Engineer: A loop tryptophan is the most distinctive residue of this site on a cysteine proteinase inhibitor from a flowering plant. The binder is an antibody Fv.

The target sequence is MAMIGGISQVEGSQNSATIDRLAHFAVDEHNKKENAVLEFVKVVNVKQQVVSGMLYYITLEAKDGEKNKVYETKVWVKPWLDFKEIQEFKLIGDAPYAAPS

The starting design is VH: EVQLVESGGGLVQPGGSLRLSCAASGFTLSNYAMNWVRQAPGKGLEWVGEIFKISKSVTTHYAESVKGRFTISRDDSKNSLYLQMNSLKTEDTAVYYCARLNGGPDDFDDPDTQFAPWGQGTTVTVSS VL: DIVMTQTPLSLSVTPGQPASISCKSSQSLLWDDNPPFFNWVLQKPGQSPQRLIYEISKRDSGVPDRFSGSGSGTDFTLKISRVEAEDVGVYYCMQLFGPFTFGQGTKLEIK

The two are predicted to dock like this:
């Protein structure tokens, strides 16, 4: 259940299309910013927080060369402005060791 | 028990300044977006602004009516929220509340923390 | 800013009778498959405001089931099936889609 104001766990299929789109955006922006070539694989976990807009805390899997790795990123969205911006993007560890579905 | 307590209100002349404080207890303030809301005498609620944490930095947003004059800040070590009000106008006269407007169950705090607490309010009067 | 318009601004209700408050937003408060960005807030006499209903229809803990919320993307309704003396106060709708705004408030009184 998504809760307004606090950070909450996003369940199941709730807003999954939005989350996938934002996860892909985060990988693309990271690649552009760091001159990296990560390939987005899937969302592992997501939490969200209503602020001025939405702040999404996304755990995602992406392929870095020959290895799948797990990353955490924060994406801030102001839908009334068509604005989105990654706030951080960090490596957590290797997959599949870290990524049960 | 979750609680927000405002202080620092008072009488000030137009053009003056005041700093309001909001002490939080029962939850970690920095885990939430925190808000200031005001209510002029006999009037409805008006959102003033918001502060929330992104990574290691904080982000603030303000209503147009106060932008450039008011500054929201917080001190995580004191679990406290602040509102610095400068260049005060008579239309800023109100009861000022700090609030967690979007609260509910989450995975930072006690899972039974399901309401959005408001403080008791502190009164600011801007008059000659 | 998103304008929230409440009607009526004042209600005087005999105890035991129903009450209904409408709120209209200047734009949709739905975005993709996210939960709706709409709350009801109650301010009882002499008290601070408190959230009553979130996500259009979900009651906060301790809110009696005689309160119900419903609505669409722009039209929202709060209903009280049987008004009691403890229900007096000012009811505000609130949007959380953009920079937060409140309706003008609806004062509920017992007659």
């Amino acid at each position: 259940m998504a809760m307004i104001g606090g950070i909450s766990q996003v369940e199941g299929s709730q807003n999954s299309a939005t989350i996938d789109r934002l996860a892909h955006f985060a990988v693309d922006e990271h690649n552009k910013k760091e001159n990296a070539v990560l390939e987005f694989v899937k969302v592992v976990n997501v939490k969200q927080q209503v602020v001025s807009g939405m702040l999404y805390y996304i755990t995602l899997e992406a392929k870095d060369g020959e290895k799948n790795k797990v990353y955490e990123t924060k994406v801030w969205v102001k839908p009334w402005l068509d604005f989105k911006e990654i706030q951080e993007f960090k490596l957590i560890g290797d997959a599949p060791y870290a990524a049960p579905s | 028990e979750v609680q927000l307590v405002e202080s620092g209100g008072g009488l000030v002349q137009p053009g003056g300044s005041l700093r309001l404080s909001c002490a939080a207890s029962g939850f970690t303030l920095s885990n939430y977006a925190m808000n200031w809301v005001r209510q002029a005498p006999g009037k409805g609620l008006e959102w003033v602004g918001e502060i929330f944490k992104i990574s290691k930095s904080v982000t603030t947003h303000y209503a147009e009516s106060v932008k450039g004059r008011f500054t929201i800040s917080r001190d995580d070590s004191k679990n406290s929220l602040y509102l610095q009000m400068n260049s005060l106008k008579t239309e800023d006269t109100a009861v000022y509340y700090c609030a967690r407007l979007n609260g509910g169950p989450d995975d930072f705090d006690d899972p039974d923390t399901q309401f959005a607490p408001w403080g008791q309010g502190t009164t600011v009067t801007v008059s000659s | 800013d998103i304008v929230m318009t409440q009607t009526p601004l004042s209600l005087s209700v005999t105890p035991g009778q129903p009450a209904s408050i409408s709120c209209k937003s200047s734009q949709s408060l739905l975005w993709d498959d996210n939960p709706p960005f709409f709350n009801w807030v109650l301010q009882k006499p002499g008290q601070s405001p408190q959230r009553l209903i979130y996500e259009i229809s979900k009651r906060d803990s301790g809110v009696p089931d005689r309160f119900s919320g419903s609505g669409s993307g722009t039209d929202f309704t709060l209903k009280i099936s049987r008004v009691e003396a403890e229900d007096v106060g000012v009811y505000y709708c609130m949007q959380l889609f953009g920079p937060f705004t409140f309706g003008q408030g609806t004062k509920l009184e017992i007659k």

How do they meet?

Analyst: All structures and binding effects here are computed, and none has been checked by experiment. Numbering is sequential along each chain; antibody residues are marked heavy or light, and all others are the target's.

That tryptophan, Trp80, rests against light Phe97 and Pro99. Heavy Phe52, Ile54 and Thr59 gather around Trp76, while both chains grip the stretch from Val50 to Ser52. Light Asp32 reaches the target's helix. Each step modifies the running best, and only a predicted gain is carried forward.

Engineer: What do heavy D106E and light K58N do?

Analyst: They are predicted to be tolerated, with no gain. In CDR-H3, heavy Asp106 lies against Ile7, whereas the longer glutamate meets Lys47 in a shifted pose. Light position 58 has no stable contact either way.

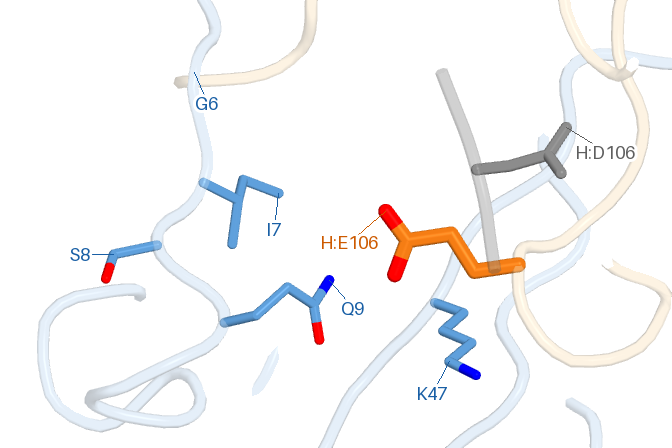
Heavy D106E is shown near Ile7 and Lys47, with the old side chain gray, the new one orange and target residues blue. These views use one predicted model apiece and draw its polar contacts as dashes; some don't hold up in repeat predictions, and the text doesn't count them.

Engineer: And heavy I54P with light P36T?

Analyst: Predicted binding is weaker. Heavy Ile54 in CDR-H2 covers Trp76 and Gln87, while light Pro36 has no lasting contact. The variant cannot be placed reliably, so distortion of CDR-H2 by proline is only a possibility.

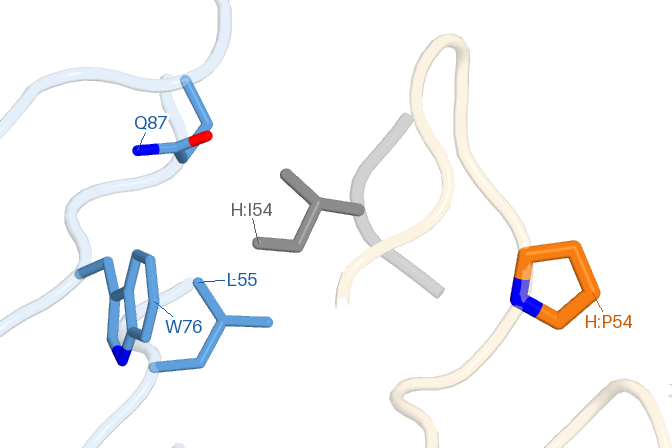
Heavy I54P is overlaid on the earlier pose beside Leu55, Trp76 and Gln87.

Engineer: How about light D32T and L96G?

Analyst: The pair is predicted to be damaging. Light Asp32 hydrogen-bonds to Thr18 and forms a salt bridge with Arg21, and light Leu96 touches Val50. The new pose is uncertain, but removing either the charge or the hydrophobic side chain could be costly.

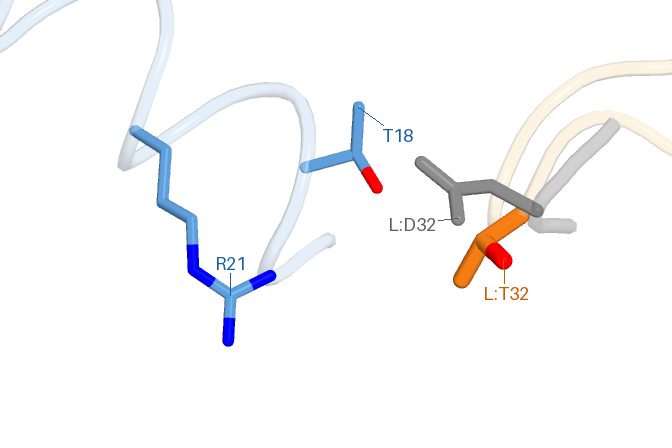
Light D32T appears with Thr18 and Arg21.

Engineer: What comes of heavy K53G and D107Y with light N34T?

Analyst: Computed binding stays about level. Heavy position 53 only grazes the target in either form, and heavy Tyr107 leans on Ile7, which the aspartate merely brushes. Light position 34 exchanges a hydrogen bond to Tyr56 for contact with Met54, and heavy Ile54 leaves Trp76. These changes may cancel out.

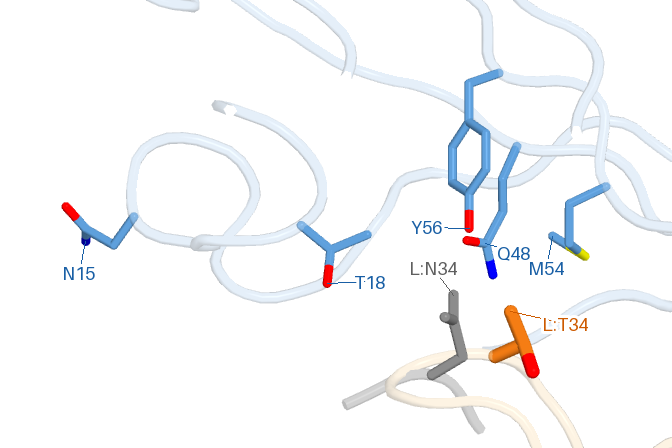
Light N34T is shown with Met54 and Tyr56.

Engineer: What about heavy A33S and D106K?

Analyst: This is a predicted gain, and it becomes the running best. Heavy position 33 in CDR-H1 still only skims Gln49 to Val51. The pose shifts, and heavy position 106 leaves Ile7 for a backbone-to-backbone hydrogen bond with Gln48. Heavy Pro105 gains Gln49 and Tyr57, and heavy Phe108 reaches Ile19. CDR-H3 seems to settle along the target's strand, though neither substitution is isolated.

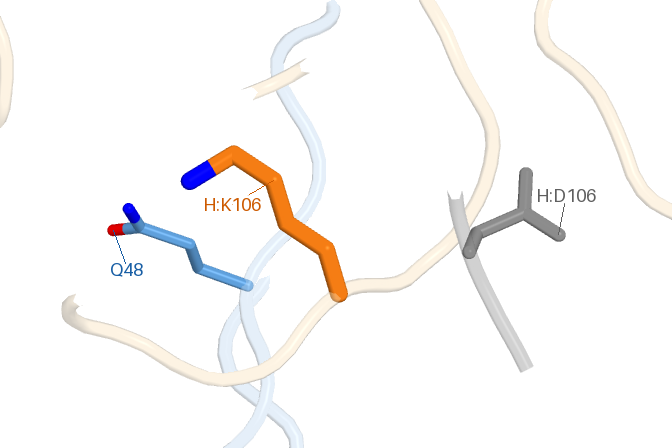
Heavy D106K appears beside Gln48, with the old binder overlaid on the new pose.

Engineer: From there, what do heavy P105G and light L96P do?

Analyst: Computed binding goes down. Heavy Pro105 sits against Lys47, Gln49 and Tyr57, and light Leu96 against Val50. No dependable pose emerges; glycine may give up packing, and proline may bend CDR-L3.

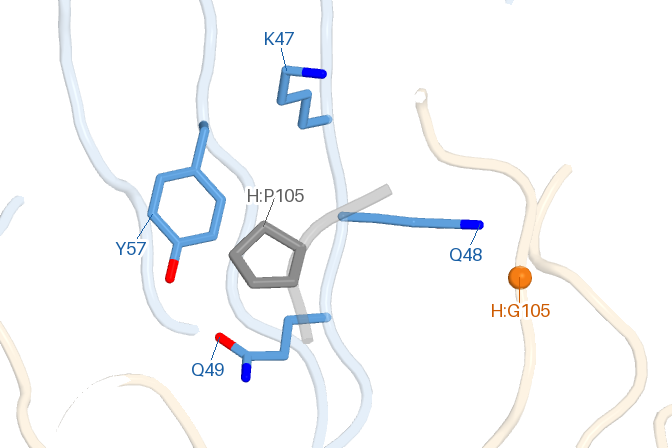
Heavy P105G is overlaid on the earlier pose near Lys47, Gln49 and Tyr57.

Engineer: And heavy S33W with heavy G103N?

Analyst: They are predicted to be harmful. Heavy Trp33 makes fuller contact than serine, covering Val50 to Ser52, while heavy position 103 loses its faint touch on Gln49. The binder shifts, breaking hydrogen bonds from heavy Glu50 to the Ser52 backbone and from heavy Ser55 to Glu88. The large ring may gain its contacts at its neighbours' expense.

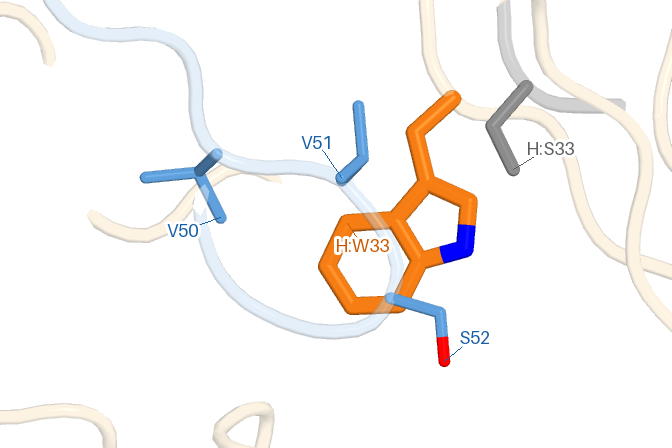
Heavy S33W is shown with Val50, Val51 and Ser52.

Engineer: How do heavy P105L and light F37Y fare?

Analyst: They are predicted to be harmless, leaving the running best unchanged. Heavy Leu105 keeps Lys47 and Tyr57 and trades Gln49 for Gln48, suggesting that the proline ring is dispensable. Light Tyr37 keeps Met54 but lets go of Val50.

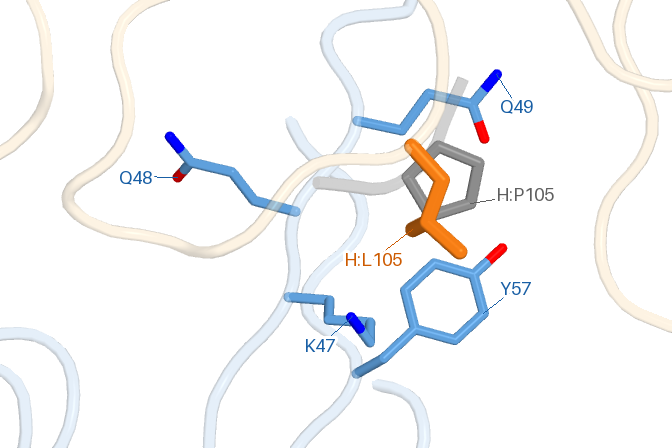
Heavy P105L appears with Lys47, Gln48, Gln49 and Tyr57.

Engineer: What about heavy S33T and light F100I?

Analyst: The result is a predicted loss. Heavy Ser33 and light Phe100 both border Val51, with the ring also touching Ser52. Branching near the backbone might fit poorly around this loop, but there is no trustworthy pose to show it.

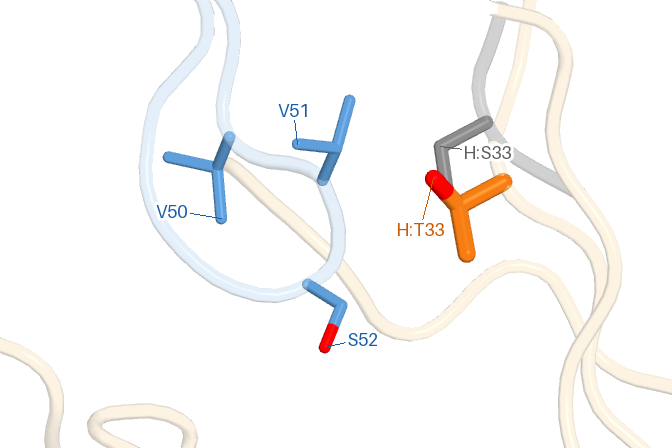
Heavy S33T is shown beside Val50, Val51 and Ser52.

Engineer: And heavy K106L with light N34F?

Analyst: Predicted binding weakens. Heavy Leu106 touches Gln48 without the backbone hydrogen bond, and light Phe34 replaces a hydrogen bond to Tyr56 with packing against Thr18, Leu22 and Tyr56. Heavy Phe108 also loses Ile19 and its bond to Gln48. The added hydrophobic contact apparently fails to compensate.

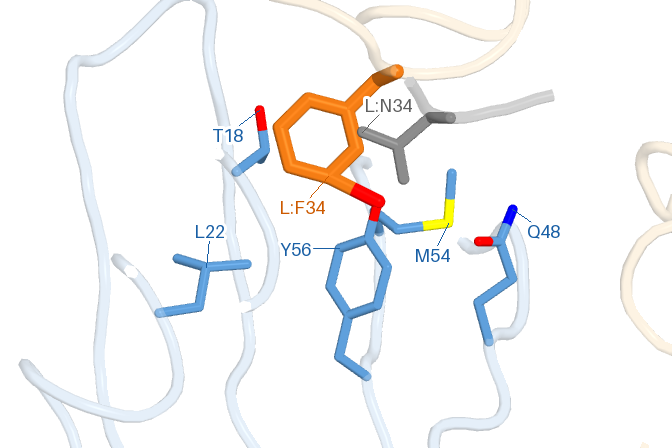
Light N34F appears with Thr18, Leu22 and Tyr56.

Engineer: What follows from heavy S33R and I54L?

Analyst: Computed binding falls. Heavy Arg33 bonds to the Val51 backbone, and heavy Leu54 adds Leu55 to its Trp76 and Gln87 contacts. Yet the pose moves, and the same bonds to Ser52 and Glu88 disappear as with heavy Trp33, again suggesting crowding at that position.

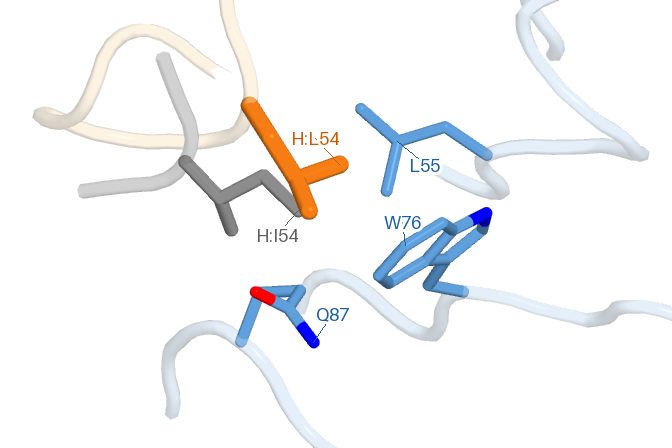
Heavy I54L is shown with Leu55, Trp76 and Gln87.

Engineer: How about heavy S55R with light F37Y?

Analyst: This step is predicted to be damaging. Heavy Ser55 hydrogen-bonds to Glu88 and light Phe37 covers Val50 and Met54; the variant's contacts are unresolved. Since light F37Y is tolerated in another pairing, suspicion falls on the arginine, which may be too long despite its complementary charge.

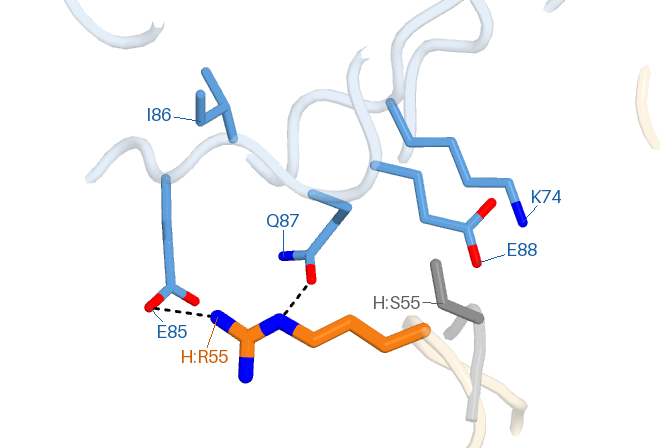
Heavy S55R appears near Lys74, Gln87 and Glu88.

Engineer: And heavy K106Q with heavy D109S?

Analyst: Predicted binding is weaker. In a shifted pose, heavy position 106 abandons the Gln48 backbone for Ile7, and heavy position 109 brushes Gly5 instead of Ser13. Heavy Phe108 loses Ile19 and Gln48, so CDR-H3 appears to slip from its seat.

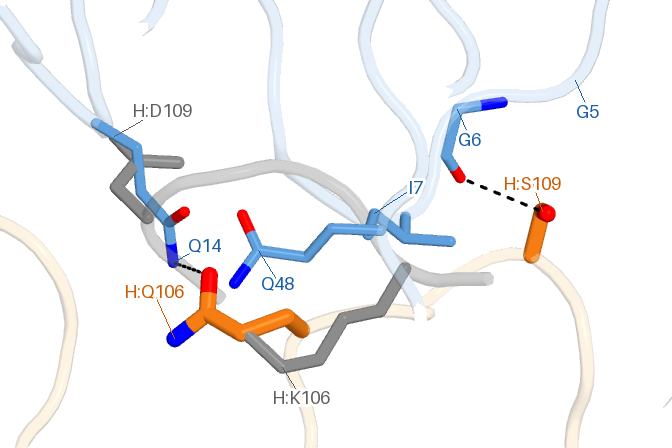
Heavy K106Q and D109S appear with Gly5, Ile7 and Gln48, with the old binder overlaid on the new pose.

Engineer: What do heavy N31R and K106P do?

Analyst: They bring a predicted loss. Both original residues bond through their backbones, heavy Asn31 to Gln49 and heavy Lys106 to Gln48. Proline lacks an amide hydrogen and restricts the backbone, which could disturb that pairing, although the variant's placement is uncertain.

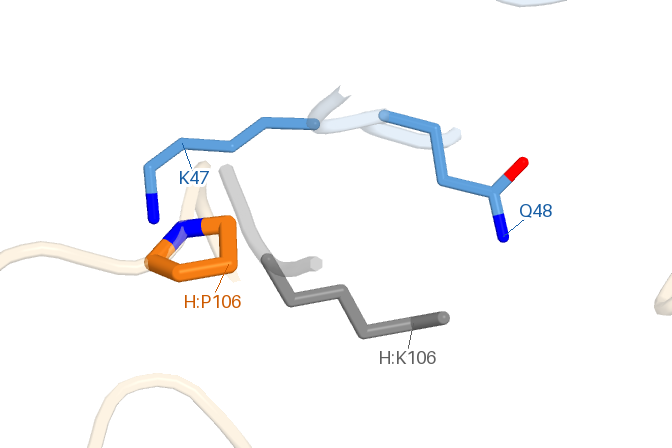
Heavy K106P is overlaid on the earlier pose beside Lys47 and Gln48.

Engineer: What about heavy N31D, E50L and P105I?

Analyst: Together they are predicted to be advantageous, and all three join the running best. Heavy Asp31 retains the backbone bond to Gln49, and heavy Ile105 retains Lys47, Gln49 and Tyr57. Heavy Leu50 touches Ser52 without glutamate's hydrogen bonds, while heavy His61 in the framework now bonds to that serine. Heavy Ser55 loses Glu88. Removing a partly buried charge may help, but the contacts alone do not explain the gain.

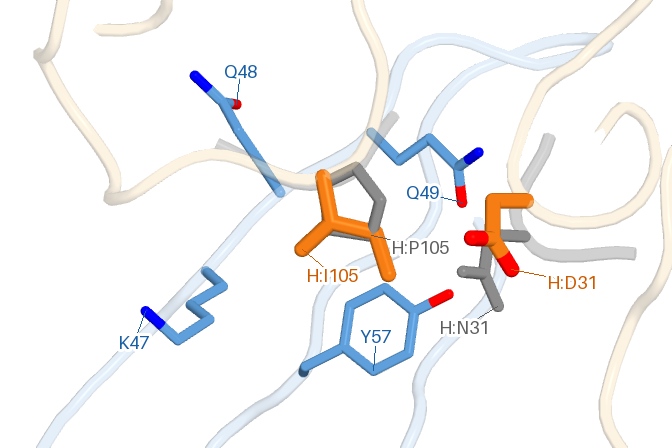
Heavy P105I and N31D are shown with Lys47, Gln49 and Tyr57.

Engineer: And light W31F with light P35W?

Analyst: Computed binding goes up, making this the running best. In CDR-L1, light Phe31 keeps Thr18, Val77 and Pro79 but releases Tyr56. Light position 35 switches from Gln48 to Met54 and Pro79. Light Phe37 picks up Val50 and heavy Ser55 regains Glu88, although light Asp33 loses its bonds to Ser16 and Thr18. The two rings together may cover this hydrophobic patch better.

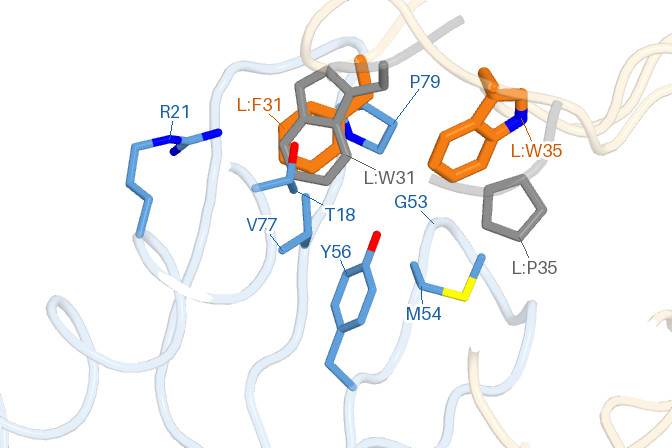
Light W31F and P35W appear with Thr18, Met54, Val77 and Pro79.

Engineer: How do heavy G104E and light F97M fare?

Analyst: They produce a large predicted loss. Light Phe97 contacts Pro79 and Trp80, whereas methionine holds only Pro79. Heavy position 104 remains marginal, but the pose shifts and heavy Phe108 loses its backbone pairing with Val46. Lost aromatic packing, reduced CDR-H3 flexibility or both could be responsible.

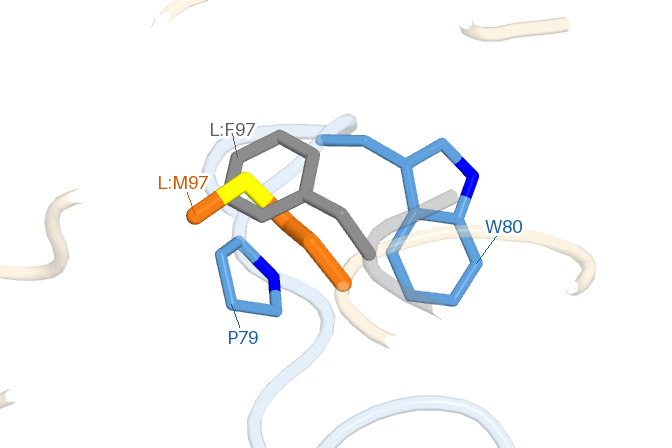
Light F97M is shown beside Pro79 and Trp80.

Engineer: What about heavy S33I with light F31Q and F37S?

Analyst: Predicted binding is far weaker. Heavy Ser33 sits against Val51, light Phe31 against Thr18, Val77 and Pro79, and light Phe37 against Val50 and Met54. No reliable pose results, but removing two rings while enlarging a small residue plausibly spoils the fit.

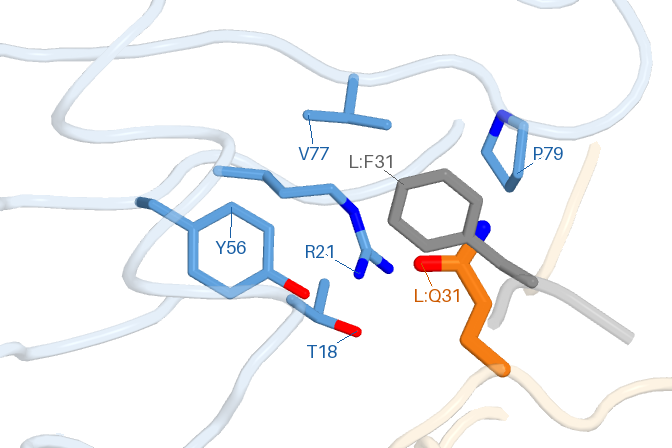
Light F31Q appears with Thr18, Val77 and Pro79.

Engineer: Which design is best overall?

Analyst: It carries heavy N31D, A33S, E50L, P105I and D106K with light W31F and P35W. Its predicted binding is far stronger than the starting design's, and confidence in its modelled interface is moderate.

Its sequence is VH: EVQLVESGGGLVQPGGSLRLSCAASGFTLSDYSMNWVRQAPGKGLEWVGLIFKISKSVTTHYAESVKGRFTISRDDSKNSLYLQMNSLKTEDTAVYYCARLNGGIKDFDDPDTQFAPWGQGTTVTVSS VL: DIVMTQTPLSLSVTPGQPASISCKSSQSLLFDDNWPFFNWVLQKPGQSPQRLIYEISKRDSGVPDRFSGSGSGTDFTLKISRVEAEDVGVYYCMQLFGPFTFGQGTKLEIK

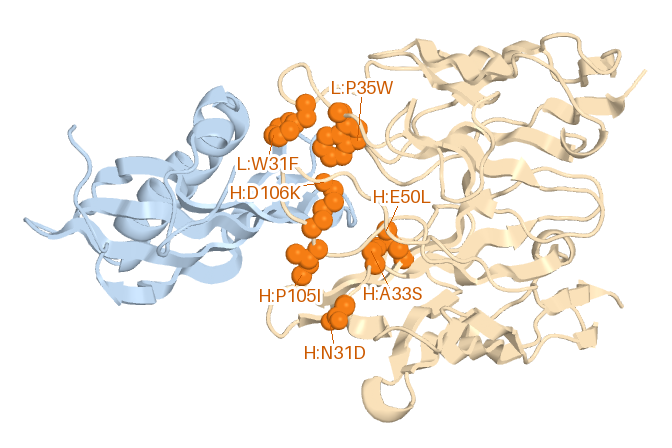
The final complex shows the target in pale blue and the binder in pale orange, with side chains that differ from the start as orange spheres.

Engineer: So what does this target want from a binder?

Analyst: The predictions favor a CDR-H3 that follows the target's strand, with backbone bonds from heavy Lys106 to Gln48 and heavy Phe108 to Val46, and a nonpolar residue at heavy 105 against Tyr57. They favor aromatics at light 31, 35, 37 and 97 over Val50, Met54, Pro79 and Trp80, and hydrophobic residues at heavy 50, 52 and 54 around Ser52 and Trp76. Short polar side chains complete the site: light Asp32 for Thr18 and Arg21, and heavy Ser55 for Glu88.

They disfavor residues larger than serine at heavy 33, proline at heavy 54, heavy 106 or light 96, and stripping the light chain's contact rings. Because every step combines substitutions, these preferences for individual positions remain inferences.